# Designing a minibinder against an arthropod fibrinogen C-terminal domain-containing protein

Target sequence, possibly a single domain of the protein: MEVIQRRRDFGEPRQNFTLSWDDYKKGFGDLEREFWFGNDFVHRMTSEEPYVLRVDLADFEGNRAYAQYSVFIVGSGEEGYPLKVEGYEGNGTDSLSAHSGSKFSTWDRDNDDAPECCPCAPAYGGGWWFYSCFESNLNGQFFPDPTENGYYQGIIWEHWKGDYSLASSEMKIRPKWFHSLMESGAFADAPADGDTATTTPWWVGLGISPVPDP

Starting binder: MSEKEMELFEEFMRLKREVLLKYPGDDPFYSGDEEKSRKSTTAKKIYELKKEFFKKVEKLKKQ

Predicted complex (target, then binder):
């Protein structure tokens, strides 16, 4: 699997998620802490083959929820990185399917469905697939006290906790062929460990030559 | 993305596919437990590939 977004309390200094279109395009943050992978990379992954999305959520009281989507596609930057999600399953109550078909917006690029006077991204913070405005926003400001967030500010999953800023979120993707294979049980008894006798990963020490063509 | 960035990304994707094929049995997709995710052979190898990819991309930005 590939983690494309992480939010969690790692203490100060906190990663700023109220960033520009170009920042969300390229990705930002620290892979060991909070980050956004980058819309160009996510677009490339999800346009080359089918992907499944899983969202894992936690509150400050140790409760967890998840949402999973059997279809996850992010369109090109020229199209505004439109989101497509389908096939919800989970216990967090779906707060992303309503965003399907919406373009990505940041404070400096308004692609939402709200009136021009009232852009969603500056109002609620972060970059997200805002429509008018959202049922979820996982890229809002982090609030260590979830009830001191202000009106729908923070890390929000409406149909789980409402106006409550979550303690953590994680967006994870994997190829659908691999997801289907894992769910079929075809590798249920596959060894968890790799071969230790020849444990040098095959990519270490190889020239990365096969750009297969052009 | 620049042409060089694209080449780095495509190589990352190729290497990731090979990890998935070699170590399919312990992908931590359903685990919200980050400690278990970090202990997974599949997750560990993909994390190192991603780390190397971003190091190379960062190097391009400084040029």
């Amino acid at each position: 699997m590939e983690v494309i977004q992480r939010r969690r309390d790692f203490g100060e200094p906190r990663q700023n998620f109220t960033l520009s279109w170009d920042d969300y395009k390229k990705g930002f943050g620290d892979l060991e802490r909070e980050f956004w992978f980058g819309n160009d990379f996510v677009h490339r992954m999800t346009s080359e083959e089918p992907y499944v999305l899983r969202v894992d959520l936690a509150d400050f009281e140790g409760n967890r929820a998840y949402a999973q989507y059997s279809v996850f596609i992010v369109g090109s930057g020229e199209e505004g990185y439109p989101l497509k999600v389908e096939g919800y399953e989970g216990n967090g109550t779906d707060s992303l399917s309503a965003h399907s078909g919406s373009k990505f917006s940041t404070w400096d690029r308004d692609n939402d469905d709200a009136p021009e006077c009232c852009p969603c991204a500056p109002a609620y913070g972060g970059g997200w697939w805002f429509y008018s405005c959202f049922e979820s926003n996982l890229n809002g400001q982090f609030f260590p006290d979830p009830t001191e967030n202000g009106y729908y500010q923070g890390i929000i999953w409406e149909h789980w906790k409402g106006d409550y800023s979550l303690a953590s979120s994680e967006m994870k993707i994997r190829p659908k062929w691999f997801h289907s294979l894992m769910e079929s049980g075809a590798f249920a008894d596959a060894p968890a460990d790799g071969d230790t006798a020849t444990t040098t990963p095959w990519w270490v020490g190889l020239g990365i030559s096969p750009v297969p063509d052009p | 993305m620049s042409e060089k960035e694209m080449e780095l990304f495509e190589e990352f994707m190729r290497l990731k596919r090979e990890v998935l094929l070699k170590y399919p049995g312990d992908d931590p997709f359903y685990s919200g437990d980050e400690e278990k995710s970090r202990k997974s052979t599949t997750a560990k190898k993909i994390y190192e590939l991603k780390k190397e990819f971003f190091k190379k991309v960062e190097k391009l930005k400084k040029q």

All structures and changes in binding described here are computed, and none has been measured.

## The binder's long loop and its neighbors

What happens when the binder's tyrosine 23 changes to isoleucine, tyrosine 30 to asparagine and phenylalanine 53 to valine? Tyr23 touches the target's Gly194, and Phe53, in the third helix, rests on its Phe41. Tyr30 lies against target Arg54 and His179 and hydrogen-bonds to Arg174 and Glu183.

The variant ranks far lower, with no reliable binding mode, so the starting design remains the parent sequence. Losing aromatic surface may be costly, but no single substitution can be blamed.

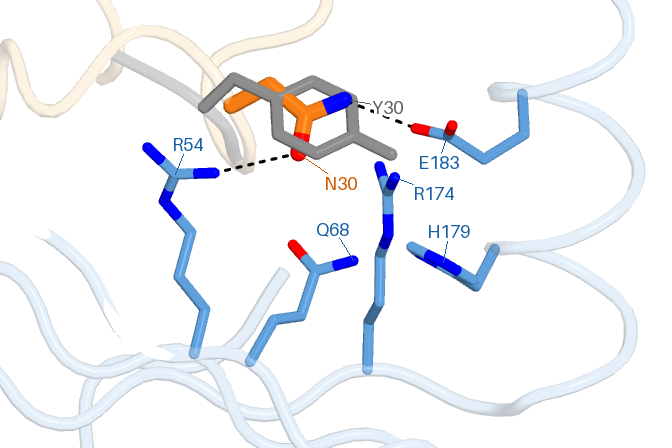
Tyrosine 30 to asparagine near target Arg54, Arg174, His179 and Glu183, with the old side chain gray, the new one orange and target residues blue. The close-ups each come from a single predicted structure, whose polar contacts are dashed; the text follows the consensus of the predictions, so the two can differ.

How does proline 28 to arginine fare? This loop proline sits against the target's Met1.

The calculation strongly disfavors it and cannot place the binder with confidence. A long, charged side chain may be hard to accommodate here.

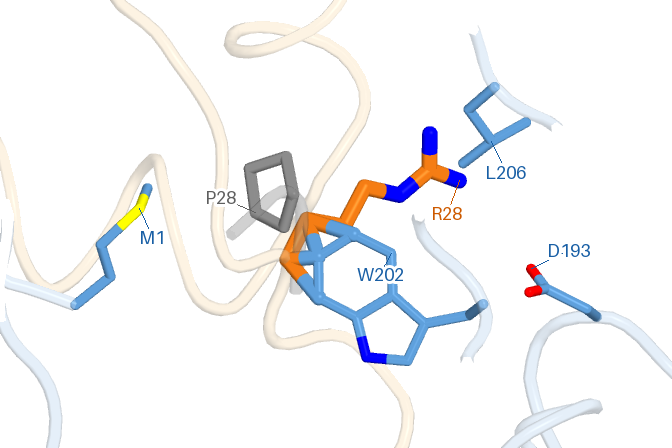
Proline 28 to arginine, with target Met1, Asp193, Trp202 and Leu206.

What follows from aspartate 27 to threonine, threonine 41 to glycine and isoleucine 46 to alanine? Asp27 forms a salt bridge with target Arg174, hydrogen-bonds to the Met1 backbone and touches Phe178. In the third helix, Thr41 grazes target Asp193, and Ile46 grazes Met1 and Glu2.

This variant ranks lower, and its placement is uncertain. Removing the aspartate's charge could be responsible, as could putting flexible glycine in a helix.

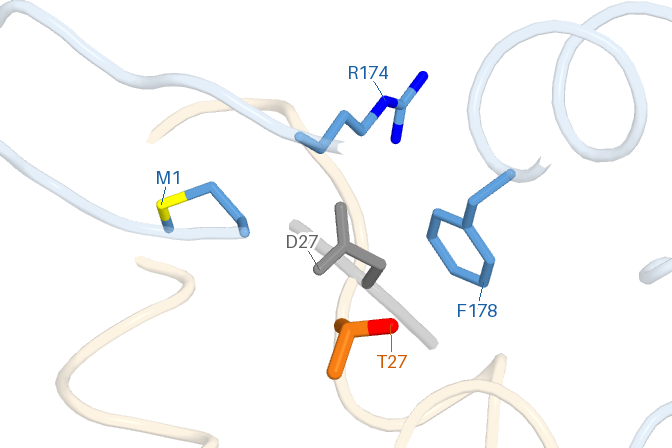
Aspartate 27 to threonine, with target Met1, Arg174 and Phe178.

What does tyrosine 30 to aspartate do? The ring it replaces lies against target Arg54 and His179, with hydrogen bonds to Arg174 and Glu183.

The substitution is predicted to stabilize the complex and enters the parent sequence. Asp30 gives up the ring's contacts and hydrogen-bonds to Arg54 through its backbone. Its negative charge may suit that arginine enough to offset repulsion from target Glu183.

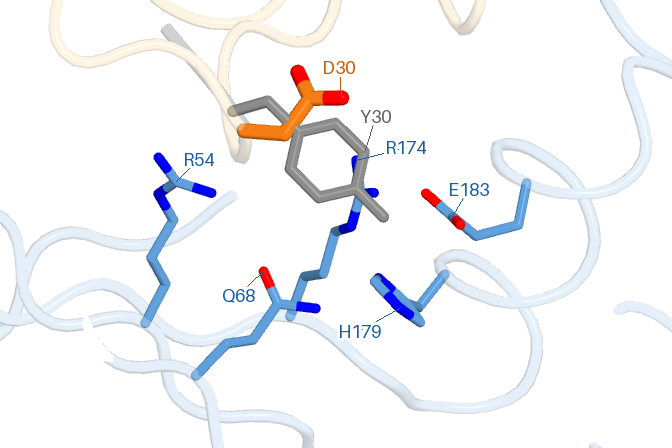
Tyrosine 30 to aspartate, with target Arg54, Arg174, His179 and Glu183.

What about glutamate 10 to lysine, lysine 22 to methionine and phenylalanine 29 to proline? Glu10 sits near the target's like-charged Glu48, and Lys22 touches its Thr196. Phe29 nestles among target Met1, Val52, Arg54, Gln68, Lys172, Ile173, Arg174 and His179, with a backbone hydrogen bond to Lys172.

The variant ranks far below the parent sequence and yields no dependable complex. Proline, lacking both an aromatic ring and a backbone NH, is the likeliest cause, though it is not tested alone.

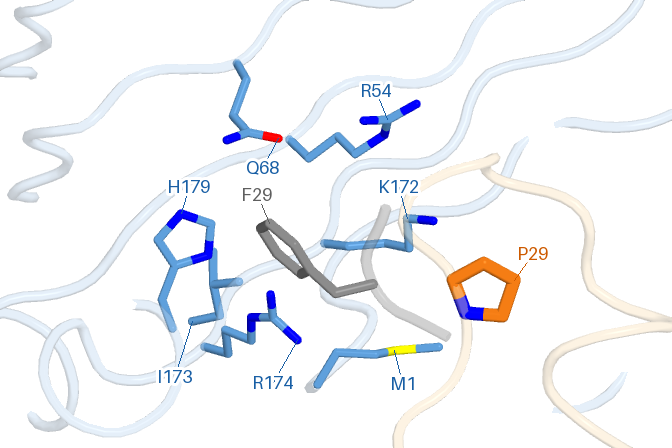
Phenylalanine 29 to proline, overlaid on the parent's pose, with target Arg54, Lys172, Ile173 and Arg174.

## The first helix and the loop

How does the binder respond to lysine 16 to glutamine, leucine 20 to tyrosine and proline 28 to glycine? In the first helix, Lys16 forms a salt bridge with target Glu2, and Leu20 rests on Pro175 and Phe178. Pro28 touches target Met1.

The calculation favors this variant, and all three substitutions carry forward. Gln16 hydrogen-bonds to Glu2, while Tyr20 adds contact with Trp177 and a hydrogen bond to the Met1 backbone. Gly28 hardly contacts the target, but nearby Asp30 gains a salt bridge with target Arg54. Tyrosine's ring and hydroxyl plausibly suit this aromatic patch and its polar edge, although the credit cannot be divided.

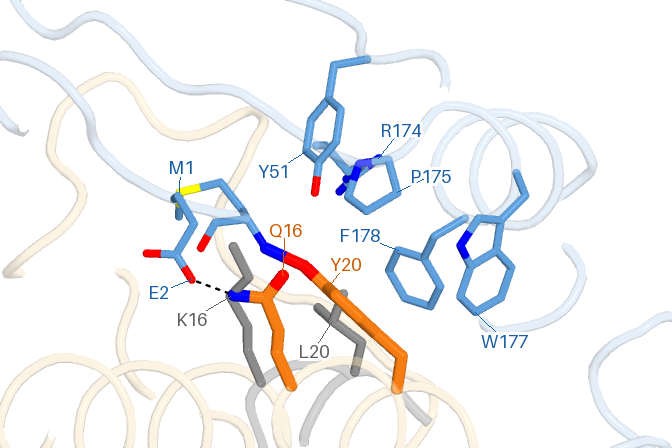
Leucine 20 to tyrosine and lysine 16 to glutamine, with target Met1, Glu2, Pro175, Trp177 and Phe178.

What comes of phenylalanine 29 to tryptophan with threonine 42 to isoleucine? Phe29 occupies the pocket around target Val52, Arg54 and Ile173, while Thr42 has no lasting target contact.

The ranking is essentially unchanged, and the parent sequence stays. Trp29 reaches target Leu53 and hydrogen-bonds to Gln68, and Ile42 meets Phe178. Losses along the first helix, including a salt bridge from binder Glu10 to target Arg44, may cancel these gains.

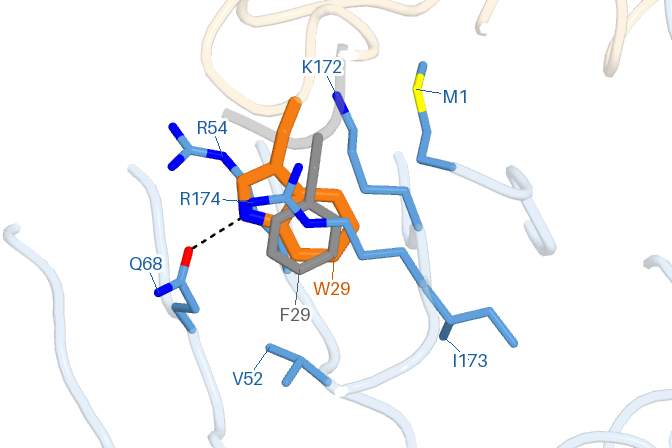
Phenylalanine 29 to tryptophan, with target Val52, Arg54, Gln68 and Ile173.

And phenylalanine 29 to serine with serine 40 to methionine? Phe29 fills the same pocket, and Ser40, in a loop, makes no consistent contact.

This pair is predicted to destabilize the complex greatly, and no trustworthy pose emerges. Small, polar serine probably leaves the pocket empty, though Met40 may contribute.

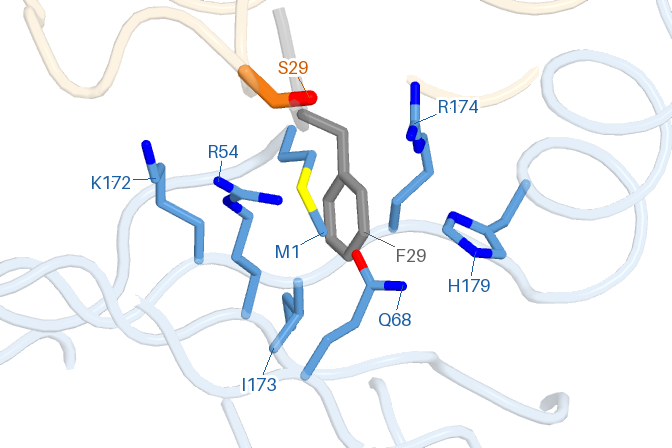
Phenylalanine 29 to serine, with target Arg54, Lys172, Ile173 and Arg174.

## The helical faces and connecting loops

What is the effect of phenylalanine 54 to glutamate? This third-helix ring lies against the target's Leu31 and Phe37.

The variant ranks higher and becomes the parent sequence. Glu54 only brushes target Lys26 and Phe41, but the binder shifts: its Glu5 pairs with target Arg44, Phe9 reaches Glu48 and Phe12 meets Phe41. The predicted gain may come from this repositioning, since the glutamate's own contacts explain little.

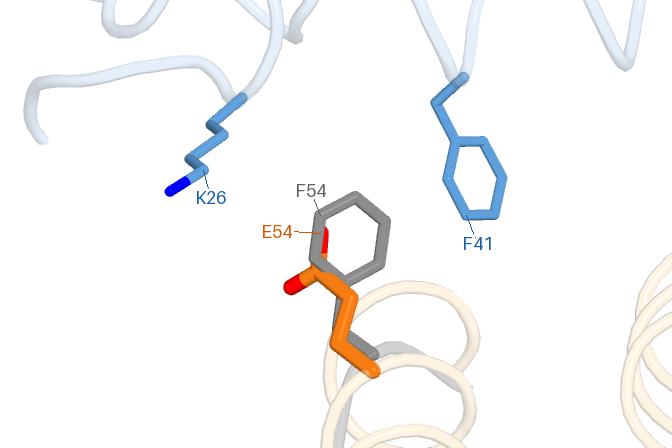
Phenylalanine 54 to glutamate near target Lys26 and Phe41, with the earlier binder overlaid on the variant's pose.

Where do aspartate 27 to glutamate and serine 40 to proline lead? Asp27 engages target Met1, Arg174 and Phe178, while Ser40 skims Met1.

The calculation disfavors the pair. Pro40 settles against Met1, but Glu27 holds no stable contact. With the charge preserved, this suggests that length matters at position 27, although proline could also distort its own loop.

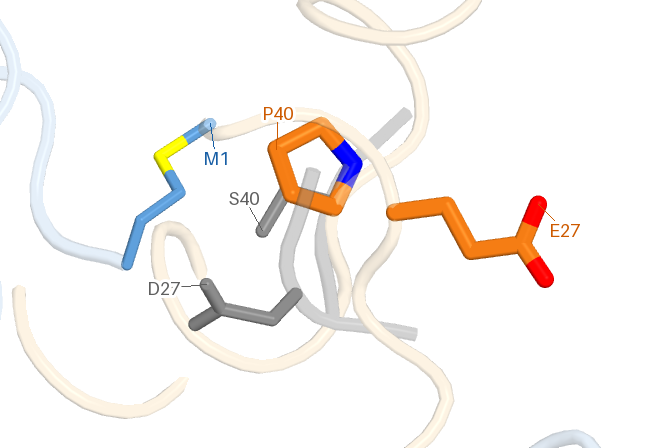
Aspartate 27 to glutamate and serine 40 to proline near target Met1, with the earlier binder overlaid on the variant's pose.

What does arginine 38 to isoleucine change? In the second helix, Arg38 touches target Arg6 and Phe10 and hydrogen-bonds to the Glu32 backbone, with its charge close to those of Arg6 and Arg8.

Predicted binding stays about level, so Arg38 is retained. Ile38 touches Arg6, Phe10 and Glu32. Relief from repulsion may balance the lost hydrogen bond.

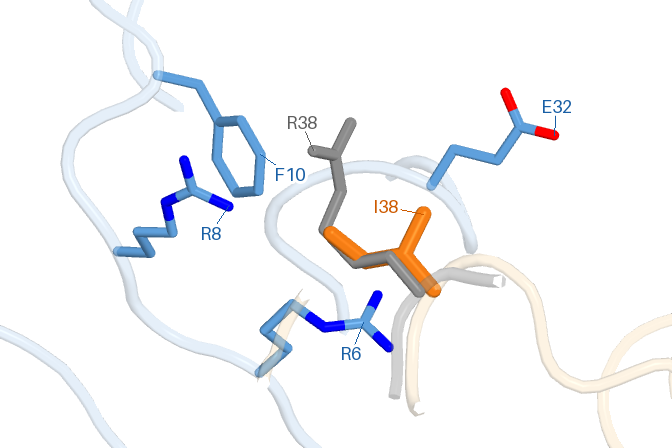
Arginine 38 to isoleucine, with target Arg6, Arg8, Phe10 and Glu32.

How does phenylalanine 12 to leucine compare? From the first helix, Phe12 spans the target's Phe41 and Met45.

It is predicted to destabilize the complex. Leu12 reaches only Phe41, and the binder's Phe9 loses its own contact with that residue. Leucine seems too small to cover this hydrophobic patch.

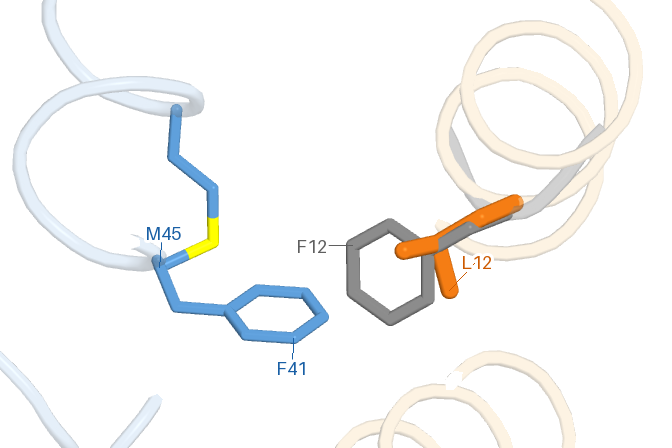
Phenylalanine 12 to leucine, with target Phe41 and Met45.

## The loop pocket and the third helix

What happens when phenylalanine 29 to tryptophan is paired with glutamate 52 to isoleucine? Phe29 sits in its pocket, bonded through its backbone to target Lys172. Glu52, in the third helix, has no persistent partner.

The variant ranks above the parent sequence and replaces it. Trp29 again reaches target Leu53 and hydrogen-bonds to Gln68, while Ile52 lies against Trp203. Binder Leu15 and Val19 gain contacts in the same target region, though Asp27 loses its salt bridge. Because the earlier Trp29 variant makes no headway, the added hydrophobic contact may be the difference, but Ile52 is not tested alone.

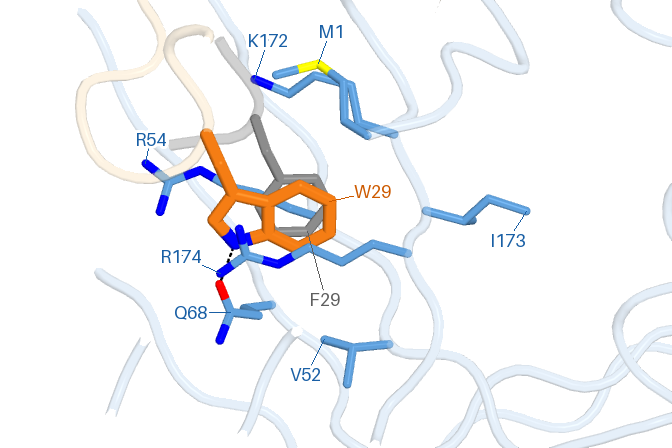
Phenylalanine 29 to tryptophan, with target Val52, Arg54, Gln68 and Ile173.

What results from lysine 50 to tyrosine? Lys50 runs along target Phe37 and Phe41 and hydrogen-bonds to the backbones of Lys26 and Phe37.

The substitution is disfavored by the calculation. Tyr50 still touches both rings but makes neither hydrogen bond. A flexible chain ending in an amine probably reaches those backbone oxygens more easily.

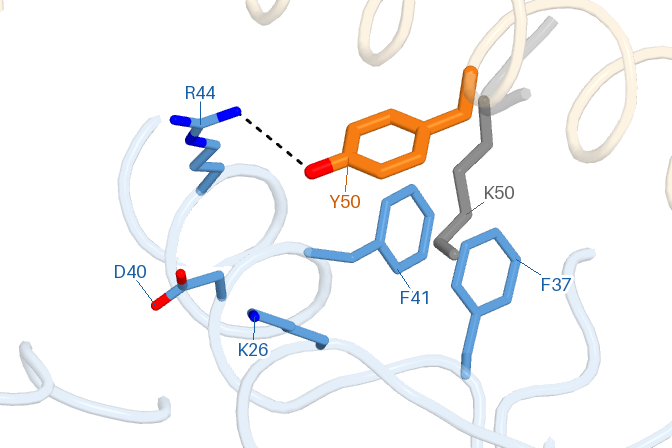
Lysine 50 to tyrosine, with target Lys26, Phe37 and Phe41.

What do proline 24 to alanine and tryptophan 29 to tyrosine do together? Pro24 rests on target Phe178 and Phe187, and Trp29 fills the pocket, hydrogen-bonding to Gln68.

The variant ranks much lower, with no convincing placement on the target. Alanine may loosen the loop, or tyrosine's hydroxyl may fit poorly where phenylalanine and tryptophan are accepted. The two effects cannot be separated.

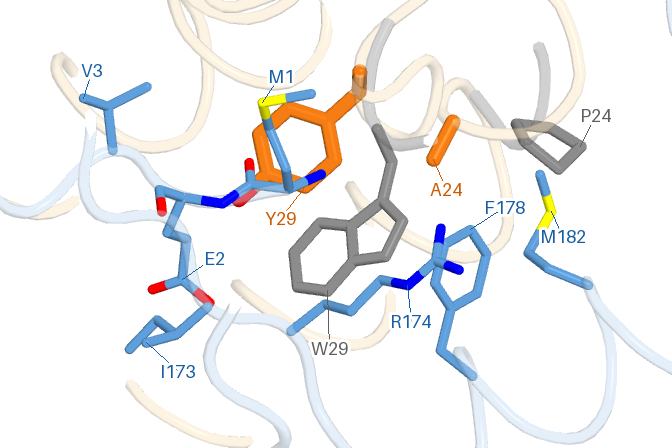
Tryptophan 29 to tyrosine and proline 24 to alanine, overlaid on the parent's pose, with target Met1, Ile173, Arg174 and Phe178.

## The whole interface

The best design carries Gln16, Tyr20, Gly28, Trp29, Asp30, Ile52 and Glu54. It ranks far higher than the start, and its interface is predicted with confidence.

Final binder: MSEKEMELFEEFMRLQREVYLKYPGDDGWDSGDEEKSRKSTTAKKIYELKKIFEKKVEKLKKQ

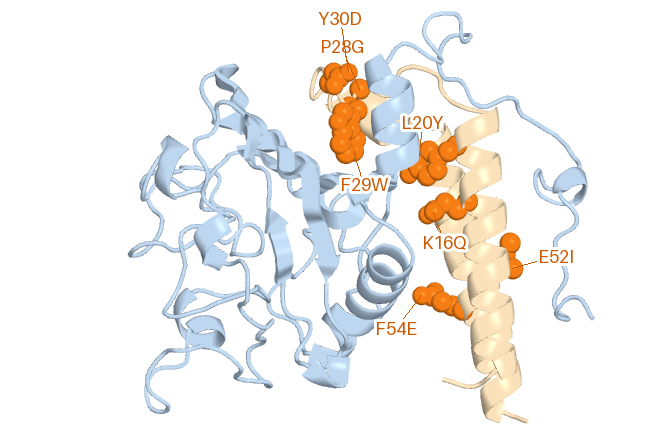
The final complex, with the target pale blue, the binder pale orange and side chains that differ from the start as orange spheres.

The predictions favor tryptophan or phenylalanine at binder position 29, in the pocket around target Val52, Arg54 and Ile173. Beside it, they prefer aspartate to tyrosine at 30 and keep the short Asp27 against target Met1.

Along the binder's helices, they favor phenylalanine at 12 over target Phe41 and Met45, lysine at 50 for backbone hydrogen bonds, and glutamate rather than phenylalanine at 54. Tyr20 against target Trp177 and Phe178, and Ile52 against Trp203, belong to favored combinations, so their individual value is less certain.

The calculations argue against arginine at 28, leucine at 12 and tyrosine at 50. With the caveat that other substitutions accompany them, they also discourage proline, serine or tyrosine at 29, alanine at 24, and threonine or glutamate at 27.